# Designing a minibinder against ATP synthase subunit delta

The target is ATP synthase subunit delta from Bacteroidota.

Target sequence: MNTGLISTRYATALLDYSIASGQEKEVYGRMKTLSEVYLLVPQLRTALANTAISNKNKKQIIFTSIGGSVPSSLDKMIDLILKNERVEVILFIALRYIELYRERFGIQYGKLITAVPINKENEEKIISRISNIVGENLEIEPVVDPDLIGGFVLHLNDLRWDASVAGELTRFKNKIKRQEAENA

Starting binder: DEEQKKAARDFLTKYRSIKRTYNDQYRDVANGDDDEGVKQEKYAALRAQFDRSVAAISQEFADELLRIAQ

Folding the sequences together gives this model.
């Protein structure tokens, strides 16, 4: 069974259905929450896989994980997922929805990779500078890789290394290091 | 519904606070004057504390999910 194909079918249907009802942005936020909680709380996957727990209670567990007052489009899709016994791929459905949403609405997604965590204030400055250069809707996830040799690395979608962007980030990194040394 | 929304929000708020504290302390060690061997020992201690803190709030939230399952 191809879980990627199944997840894409459910995620596409959810996106189209939520767009028709104007709920797509709230569903996007709920799918991000679900994916985050799913990874942070291993007991969620265990509970959803437990055949002794009713679909009614599994639905309540899912709603608790993503916050109550779930949009009607997502409510109905969760019912369908449970009815069709697809709850085992719910994480992949959520991740695929996030990807499809970003693609549909032109959201550039990227990772800002640094050797050392940067503070919130400097993170916001870097993201603002990248947004000005890219000129589009931008979502950036900061990632720490202690093995990074030199500077900053920016991944935007499938773009791994942009020399002009890397040069701008190196300048910002040096400014950040000077500010942090001054505050120490 | 509102209780469910509050529970998820509270969990994620606690997690983000724990992660922010961990990141700040990691950066302080990285920018400090210790030799690399001492820094690595401090990083390991910070990770262990982070993992324990996250496990504690995750267990708290898991207990809430189990109550709902009943």

Every structure and every effect on binding described here is a computed prediction, with nothing measured.

## Step 1: L12F

L12F ranks lower than the starting design, which is our reference. The change puts a larger, aromatic side chain in the binder's first helix. Neither version settles on the target in a way we can trust, so there are no contacts to explain the drop.

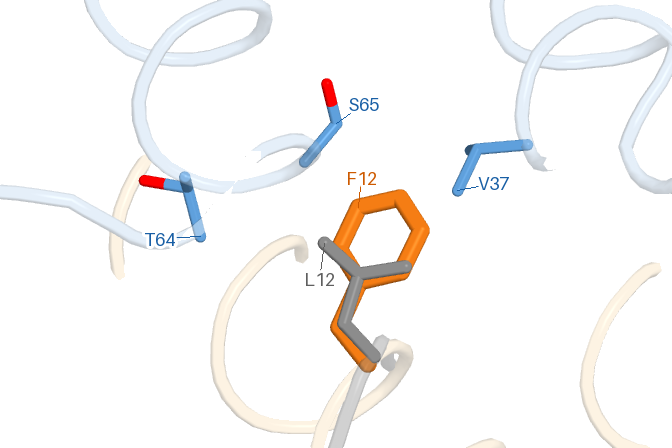
L12F near target Val37, Thr64 and Ser65, with the old binder laid onto the new pose; in the close-ups the old side chain is gray, the new one orange and target residues blue. Throughout, dashed lines are the polar contacts of just the one model drawn; the text counts only contacts that most of the models share.

## Step 2: N23D

With N23D, computed binding goes down. Aspartate keeps roughly the shape of asparagine while adding a negative charge to the first helix. The binder's placement is uncertain before and after, so we cannot say what that charge faces.

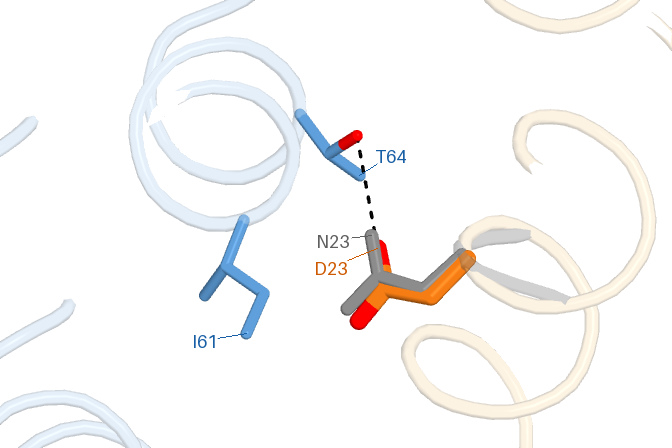
N23D with target Ile61 and Thr64, the old binder laid onto the new pose.

## Step 3: A69H

A69H also ranks lower. It replaces a methyl group near the end of the binder's second helix with a polar ring, and the model still finds no dependable docking arrangement. Ala69 stays.

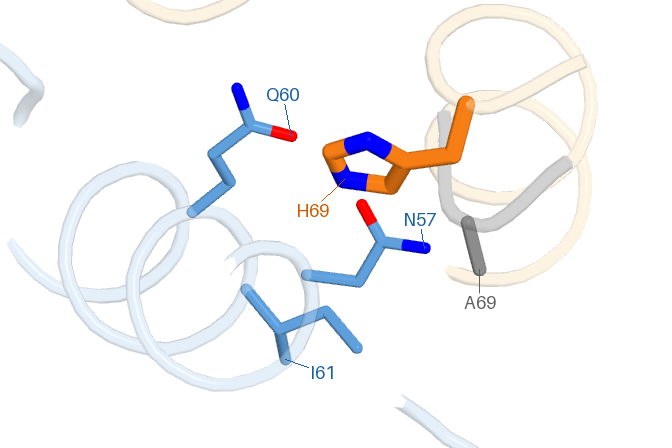
A69H with target Asn57, Gln60 and Ile61, the old binder laid onto the new pose.

## Step 4: A69P

Computed binding goes down with A69P too. Proline lacks the backbone NH that a helix uses for hydrogen bonding, so it may fray this end. Since histidine also loses here and the pose remains unresolved, that is at most part of the explanation.

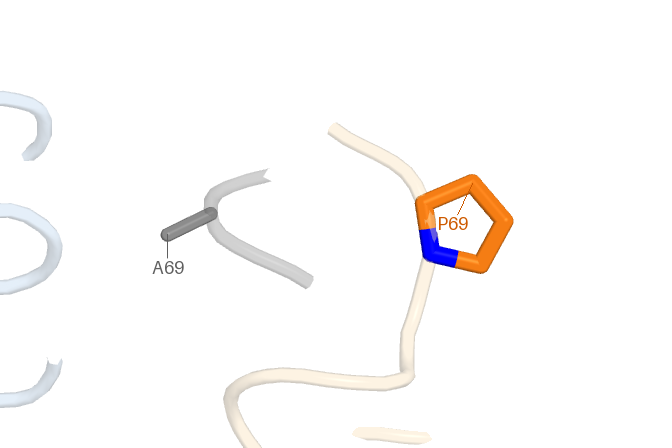
A69P, the old binder laid onto the new pose, with no target residue near enough to draw.

## Step 5: Q4Y

Q4Y ranks below the reference. Near the start of the first helix, a flexible amide gives way to a bulky phenol ring. Neither design is placed well enough to assign this residue a partner on the target.

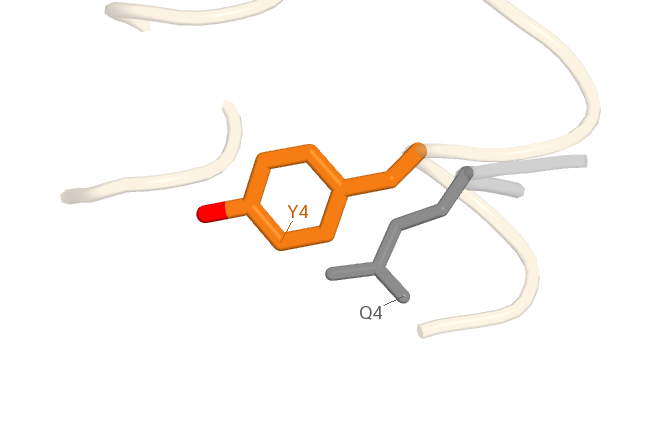
Q4Y, the old binder laid onto the new pose, with no target residue within drawing range.

## Step 6: Q4W

Q4W likewise takes computed binding down, and the binding mode stays undefined. Large aromatic side chains often anchor interfaces, but neither tyrosine nor tryptophan provides an anchor at this position in the starting design.

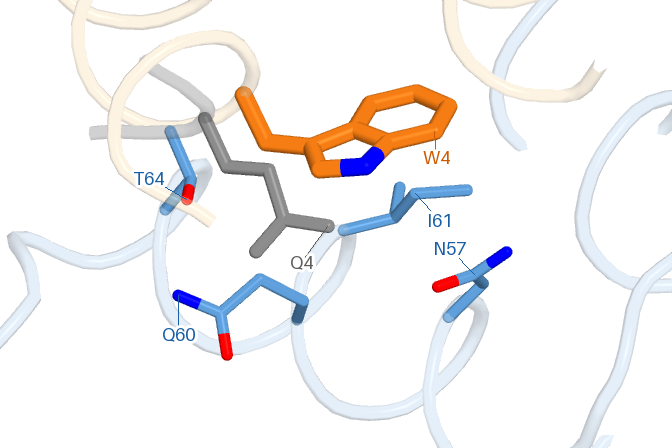
Q4W with target Asn57, Gln60, Ile61 and Thr64, the old binder laid onto the new pose.

## Step 7: I68N

The I68N variant ranks lower. Late in the second helix, it trades a hydrophobic side chain for a polar one that is less comfortable in helices. With no reliable complex for either design, the cause is open, and the starting sequence remains the reference.

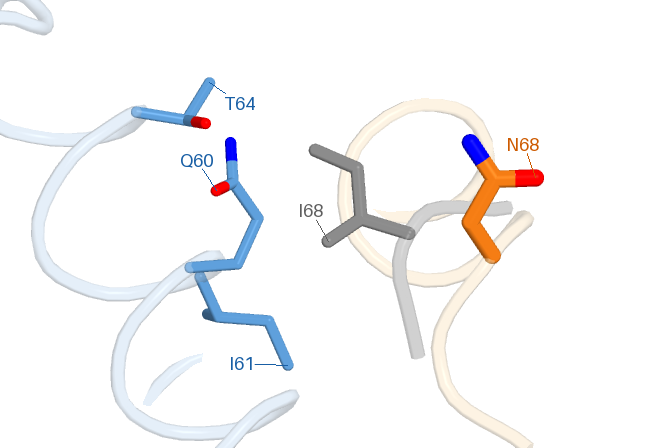
I68N with target Gln60, Ile61 and Thr64.

## Step 8: A8Q

With A8Q, computed binding goes up sharply, and this design becomes the reference. For the first time the binder has a well-defined place on the target. Its new Gln8, in the first helix, rests against target Ile66 and Gly67, where a helix ends and a loop begins.

Glycine has no side chain and leaves the backbone accessible. My reading is that glutamine reaches this surface where alanine is too short. No hydrogen bond appears for Gln8, which points to packing as its contribution.

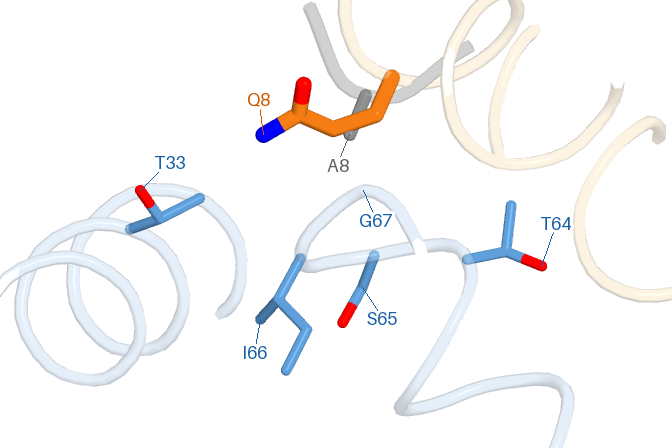
A8Q with target Thr33, Thr64, Ser65, Ile66 and Gly67.

## Step 9: R27H

R27H ranks lower than the new reference. Binder Arg27, far along the first helix, hydrogen-bonds to the backbone of target Pro117 and lies against Asn119 in the same loop. Histidine keeps the hydrogen bond but leans on Pro117 instead of Asn119, and binder Ala30 loses touch with target Val116.

The hydrogen bond is therefore not the whole story. Arginine's length probably lets the helix engage more of this loop, and we keep it.

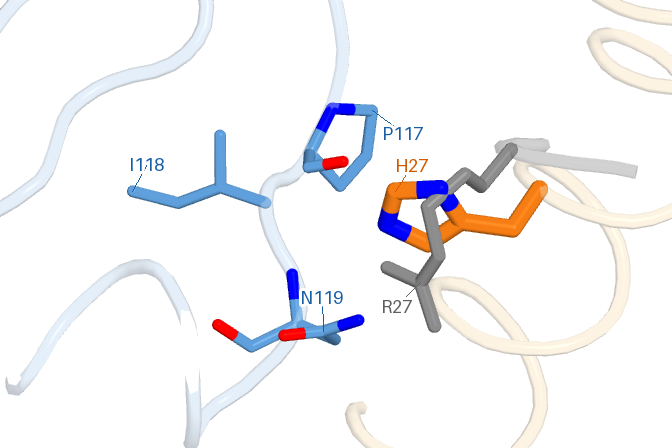
R27H with target Pro117, Ile118 and Asn119.

## Step 10: Q4I

Computed binding goes down steeply with Q4I. In the reference, binder Gln4 hydrogen-bonds to target Gln60 and Thr64, a helical turn apart, and nestles against Thr64 and Gly68. Isoleucine's hydrocarbon side chain cannot make those bonds, and the binder no longer docks convincingly. The amide appears to help fix the first helix in position.

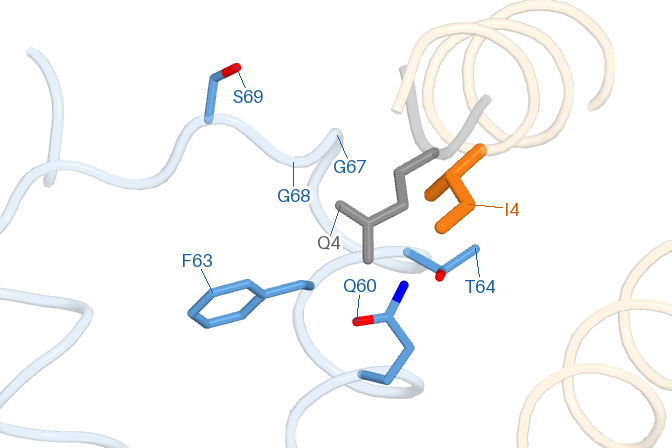
Q4I with target Gln60, Phe63, Thr64, Gly67, Gly68 and Ser69.

## Step 11: Q8L

Q8L leaves computed binding about level, so Gln8 stays in the reference. Leucine preserves the contacts with target Ile66 and Gly67 and also reaches Thr33 and Ser65, though the wider footprint brings no clear gain. That a nonpolar residue serves about as well supports the idea that this position needs shape and reach more than an amide.

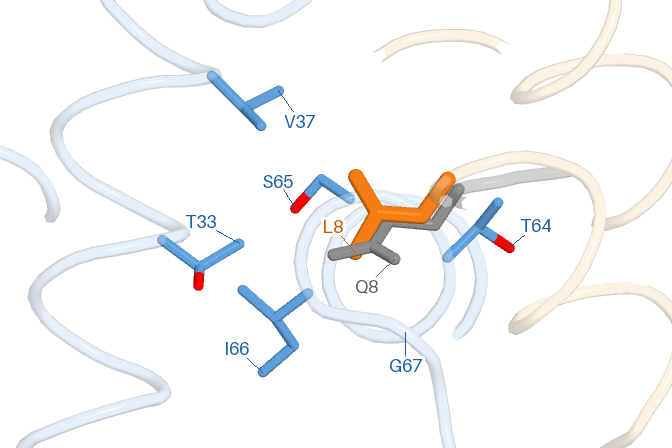
Q8L with target Thr33, Val37, Thr64, Ser65, Ile66 and Gly67.

## Step 12: Q8I

Q8I ranks far lower. Isoleucine touches target Thr33 and Ser65, as leucine does, but misses Ile66 and Gly67. The rest of the interface shifts too: binder Gln4 picks up target Phe63 and binder Phe61 picks up target Val41, while binder Leu65 comes away from target Ser65.

Leucine and isoleucine have the same atoms, so this looks like a matter of shape. Isoleucine branches at the beta carbon, crowding its bulk near the backbone. Glutamine and leucine both reach Ile66 and Gly67, which seems to be the contact that matters.

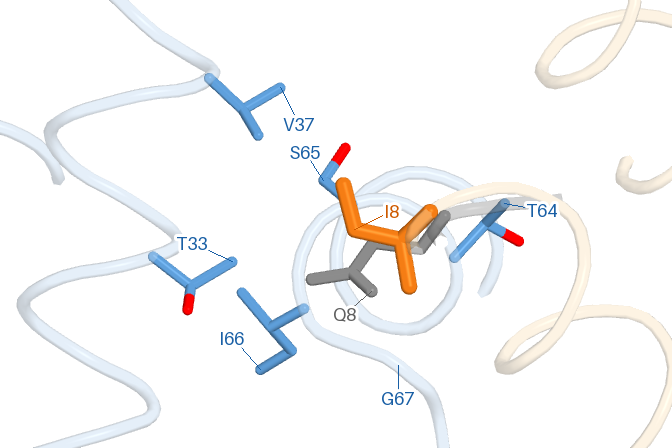
Q8I with target Thr33, Val37, Thr64, Ser65, Ile66 and Gly67.

## Step 13: K5T

K5T ranks about even with the reference and is not carried forward. Binder Lys5, in the first helix, only grazes target Gly67 and Ser69, whereas threonine makes a hydrogen bond to the backbone of Gly68.

In exchange, binder Asp1 loses its hydrogen bonds to the backbone and side chain of target Ser69. Binder Gln4 gives up target Gly68 and meets Phe63, and binder Arg27 gains contact with target Val116. The gains and losses plausibly cancel, so a new hydrogen bond has to be weighed against what it displaces.

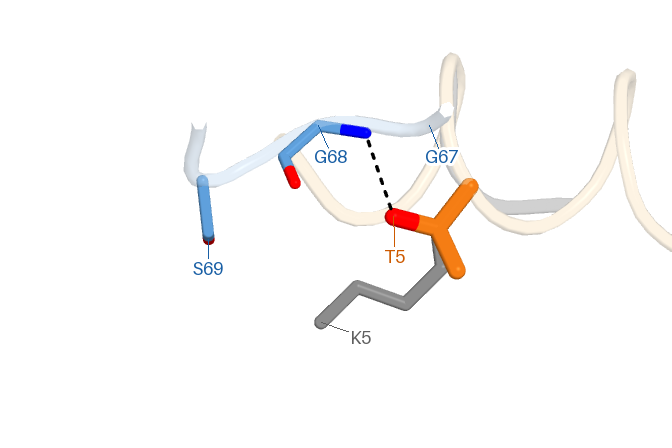
K5T with target Gly67, Gly68 and Ser69.

## Step 14: F61H

F61H sends computed binding a long way down. Binder Phe61, in the second helix, lays its ring against target Thr64 and Ser65; with histidine, the model loses confidence in the whole arrangement.

Those target residues carry hydroxyls, but that does not make a polar partner suitable. Phenylalanine probably supplies a broad nonpolar face for the target helix, and perhaps for the binder's own core, that the smaller, more polar imidazole cannot match.

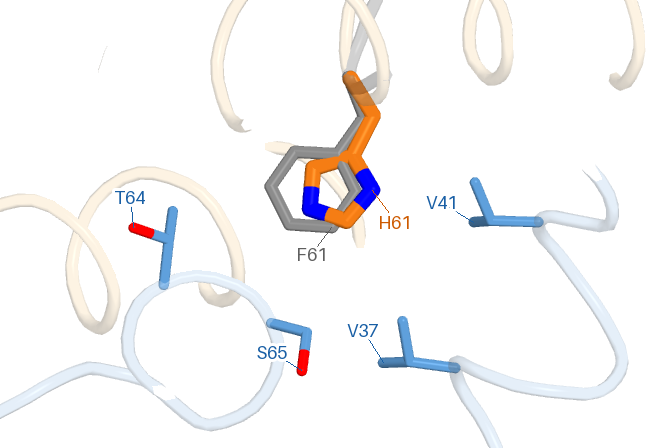
F61H with target Val37, Val41, Thr64 and Ser65, the variant laid onto the earlier design's pose.

## Step 15: Q4L

Q4L ranks far below the reference. Like isoleucine, leucine removes the amide that bonds to target Gln60 and Thr64, and the pose again becomes uncertain. Beta branching cannot be the shared problem, so the lost hydrogen bonds are the likelier cause. The same glutamine-to-leucine swap is tolerated at binder position 8, where the side chain only packs.

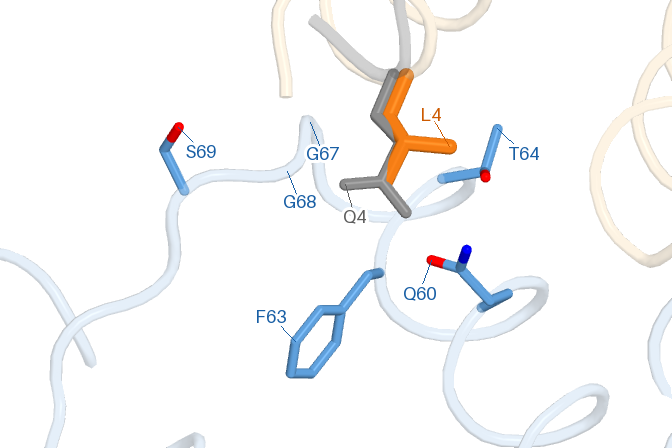
Q4L with target Gln60, Phe63, Thr64, Gly67, Gly68 and Ser69.

## Step 16: L66R

Computed binding goes down markedly with L66R. Binder Leu66, in the second helix, just brushes target Ile53 and Ile61. Arginine finds no lasting partner on the target, and its neighbor Leu65 loses contact with target Ser65.

A charge is a poor match for isoleucines, yet the drop is large for so faint a contact. Leu66 may also help seat this end of the helix.

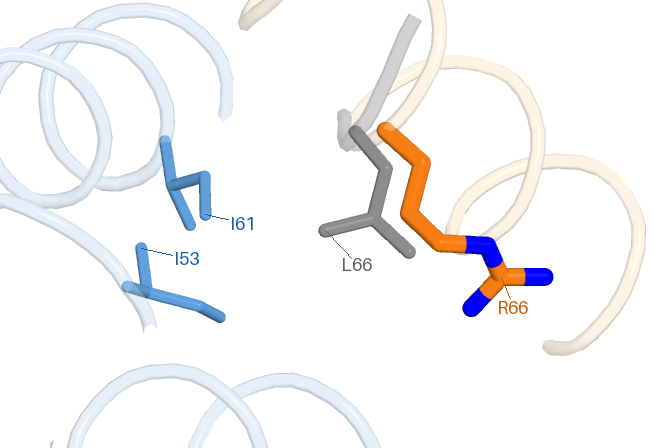
L66R with target Ile53 and Ile61.

## Step 17: L66G

L66G ranks much lower as well. Glycine makes no persistent contact, and the effects spread. Binder Gln4 loses its hydrogen bond to target Thr64, while binder Leu65 and Ala69 part from target Ser65 and Asn57, respectively. New packing of binder Gln4, Phe61 and Ile68 against target Phe63, Val41 and Gln60, in that order, does not compensate.

Glycine can loosen a helix, but arginine suits helices and also loses heavily. What both lack is leucine's hydrophobic bulk, which I infer supports the surrounding interface.

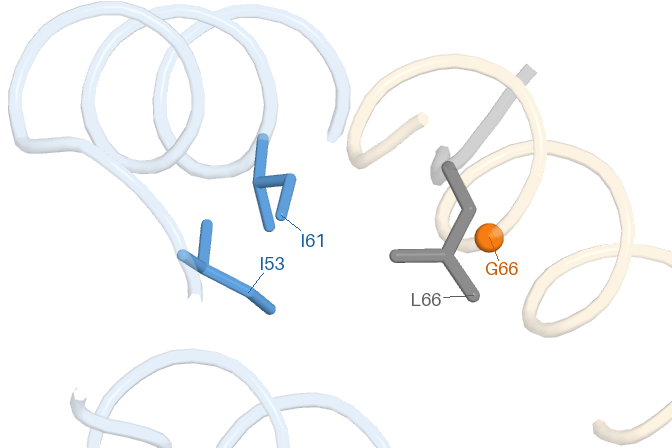
L66G with target Ile53 and Ile61.

## Step 18: N23D

N23D, now made on the design carrying Gln8, ranks higher and becomes the reference. Binder residue 23 sits against target Pro117 as either asparagine or aspartate, so the contacts do not explain the gain. One possibility is that Asp23 steadies the binder's own Arg27, a turn along the helix, through charge attraction.

The same change takes computed binding down in step 2, where the binder has no settled pose. Its value evidently depends on the sequence around it.

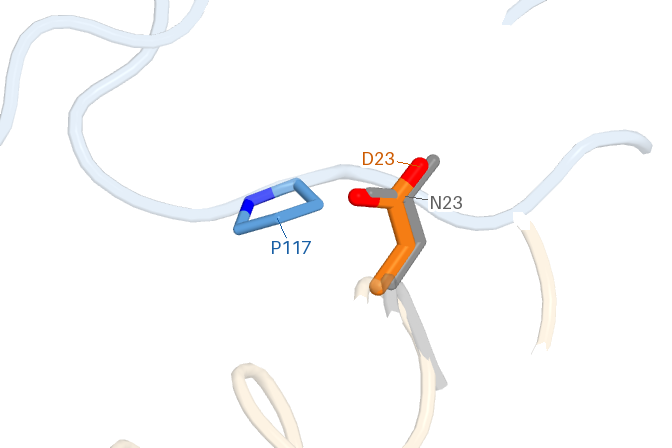
N23D with target Pro117.

## What the target wants from a binder

The best design is A8Q+N23D, which ranks far higher than the start and has a confidently predicted interface.

Final binder: DEEQKKAQRDFLTKYRSIKRTYDDQYRDVANGDDDEGVKQEKYAALRAQFDRSVAAISQEFADELLRIAQ

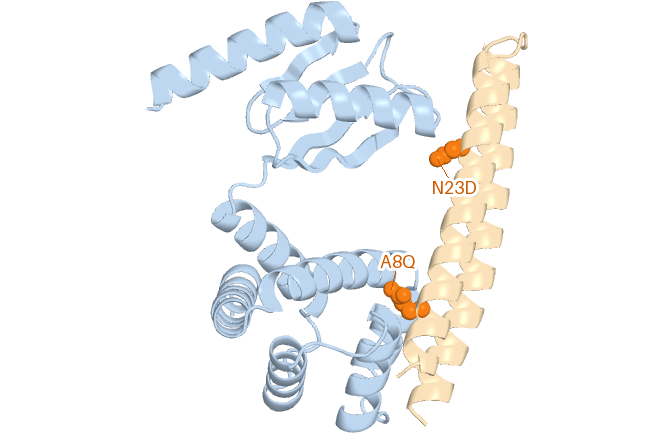
The whole final complex, with the target pale blue, the binder pale orange and the side chains that differ from the start as orange spheres.

Around target Gln60 to Ser69, the predictions favor a mix of hydrogen bonding and close fit. Binder position 4 wants glutamine to bond to Gln60 and Thr64. Position 8 wants a side chain that reaches Ile66 and Gly67, either glutamine or leucine. Position 61 wants phenylalanine against Thr64 and Ser65, and position 66 wants leucine despite its light contact. Position 5 accepts lysine or threonine.

At the target's Val116 to Asn119 loop, they favor arginine at binder position 27 and, with Gln8 present, aspartate at 23. Binder Tyr26 and Ala30 add packing on this loop.

Other contacts are modelled but not tested by a change in the docked design. Binder Phe11, Tyr15, Ser58, Gln59 and Ala62 cover target Leu40, Val41 and Gln43, with hydrogen bonds from Ser58 and Gln59. Binder Asp1 bonds to target Ser69, and binder Leu65 and Ala69 lie along the target helix from Asn57 to Ser65.

The predictions argue against hydrophobic replacements for binder Gln4, alanine or isoleucine at 8, histidine at 27 or 61, and arginine or glycine at 66. They favor preserving this arrangement of contacts over simply adding more.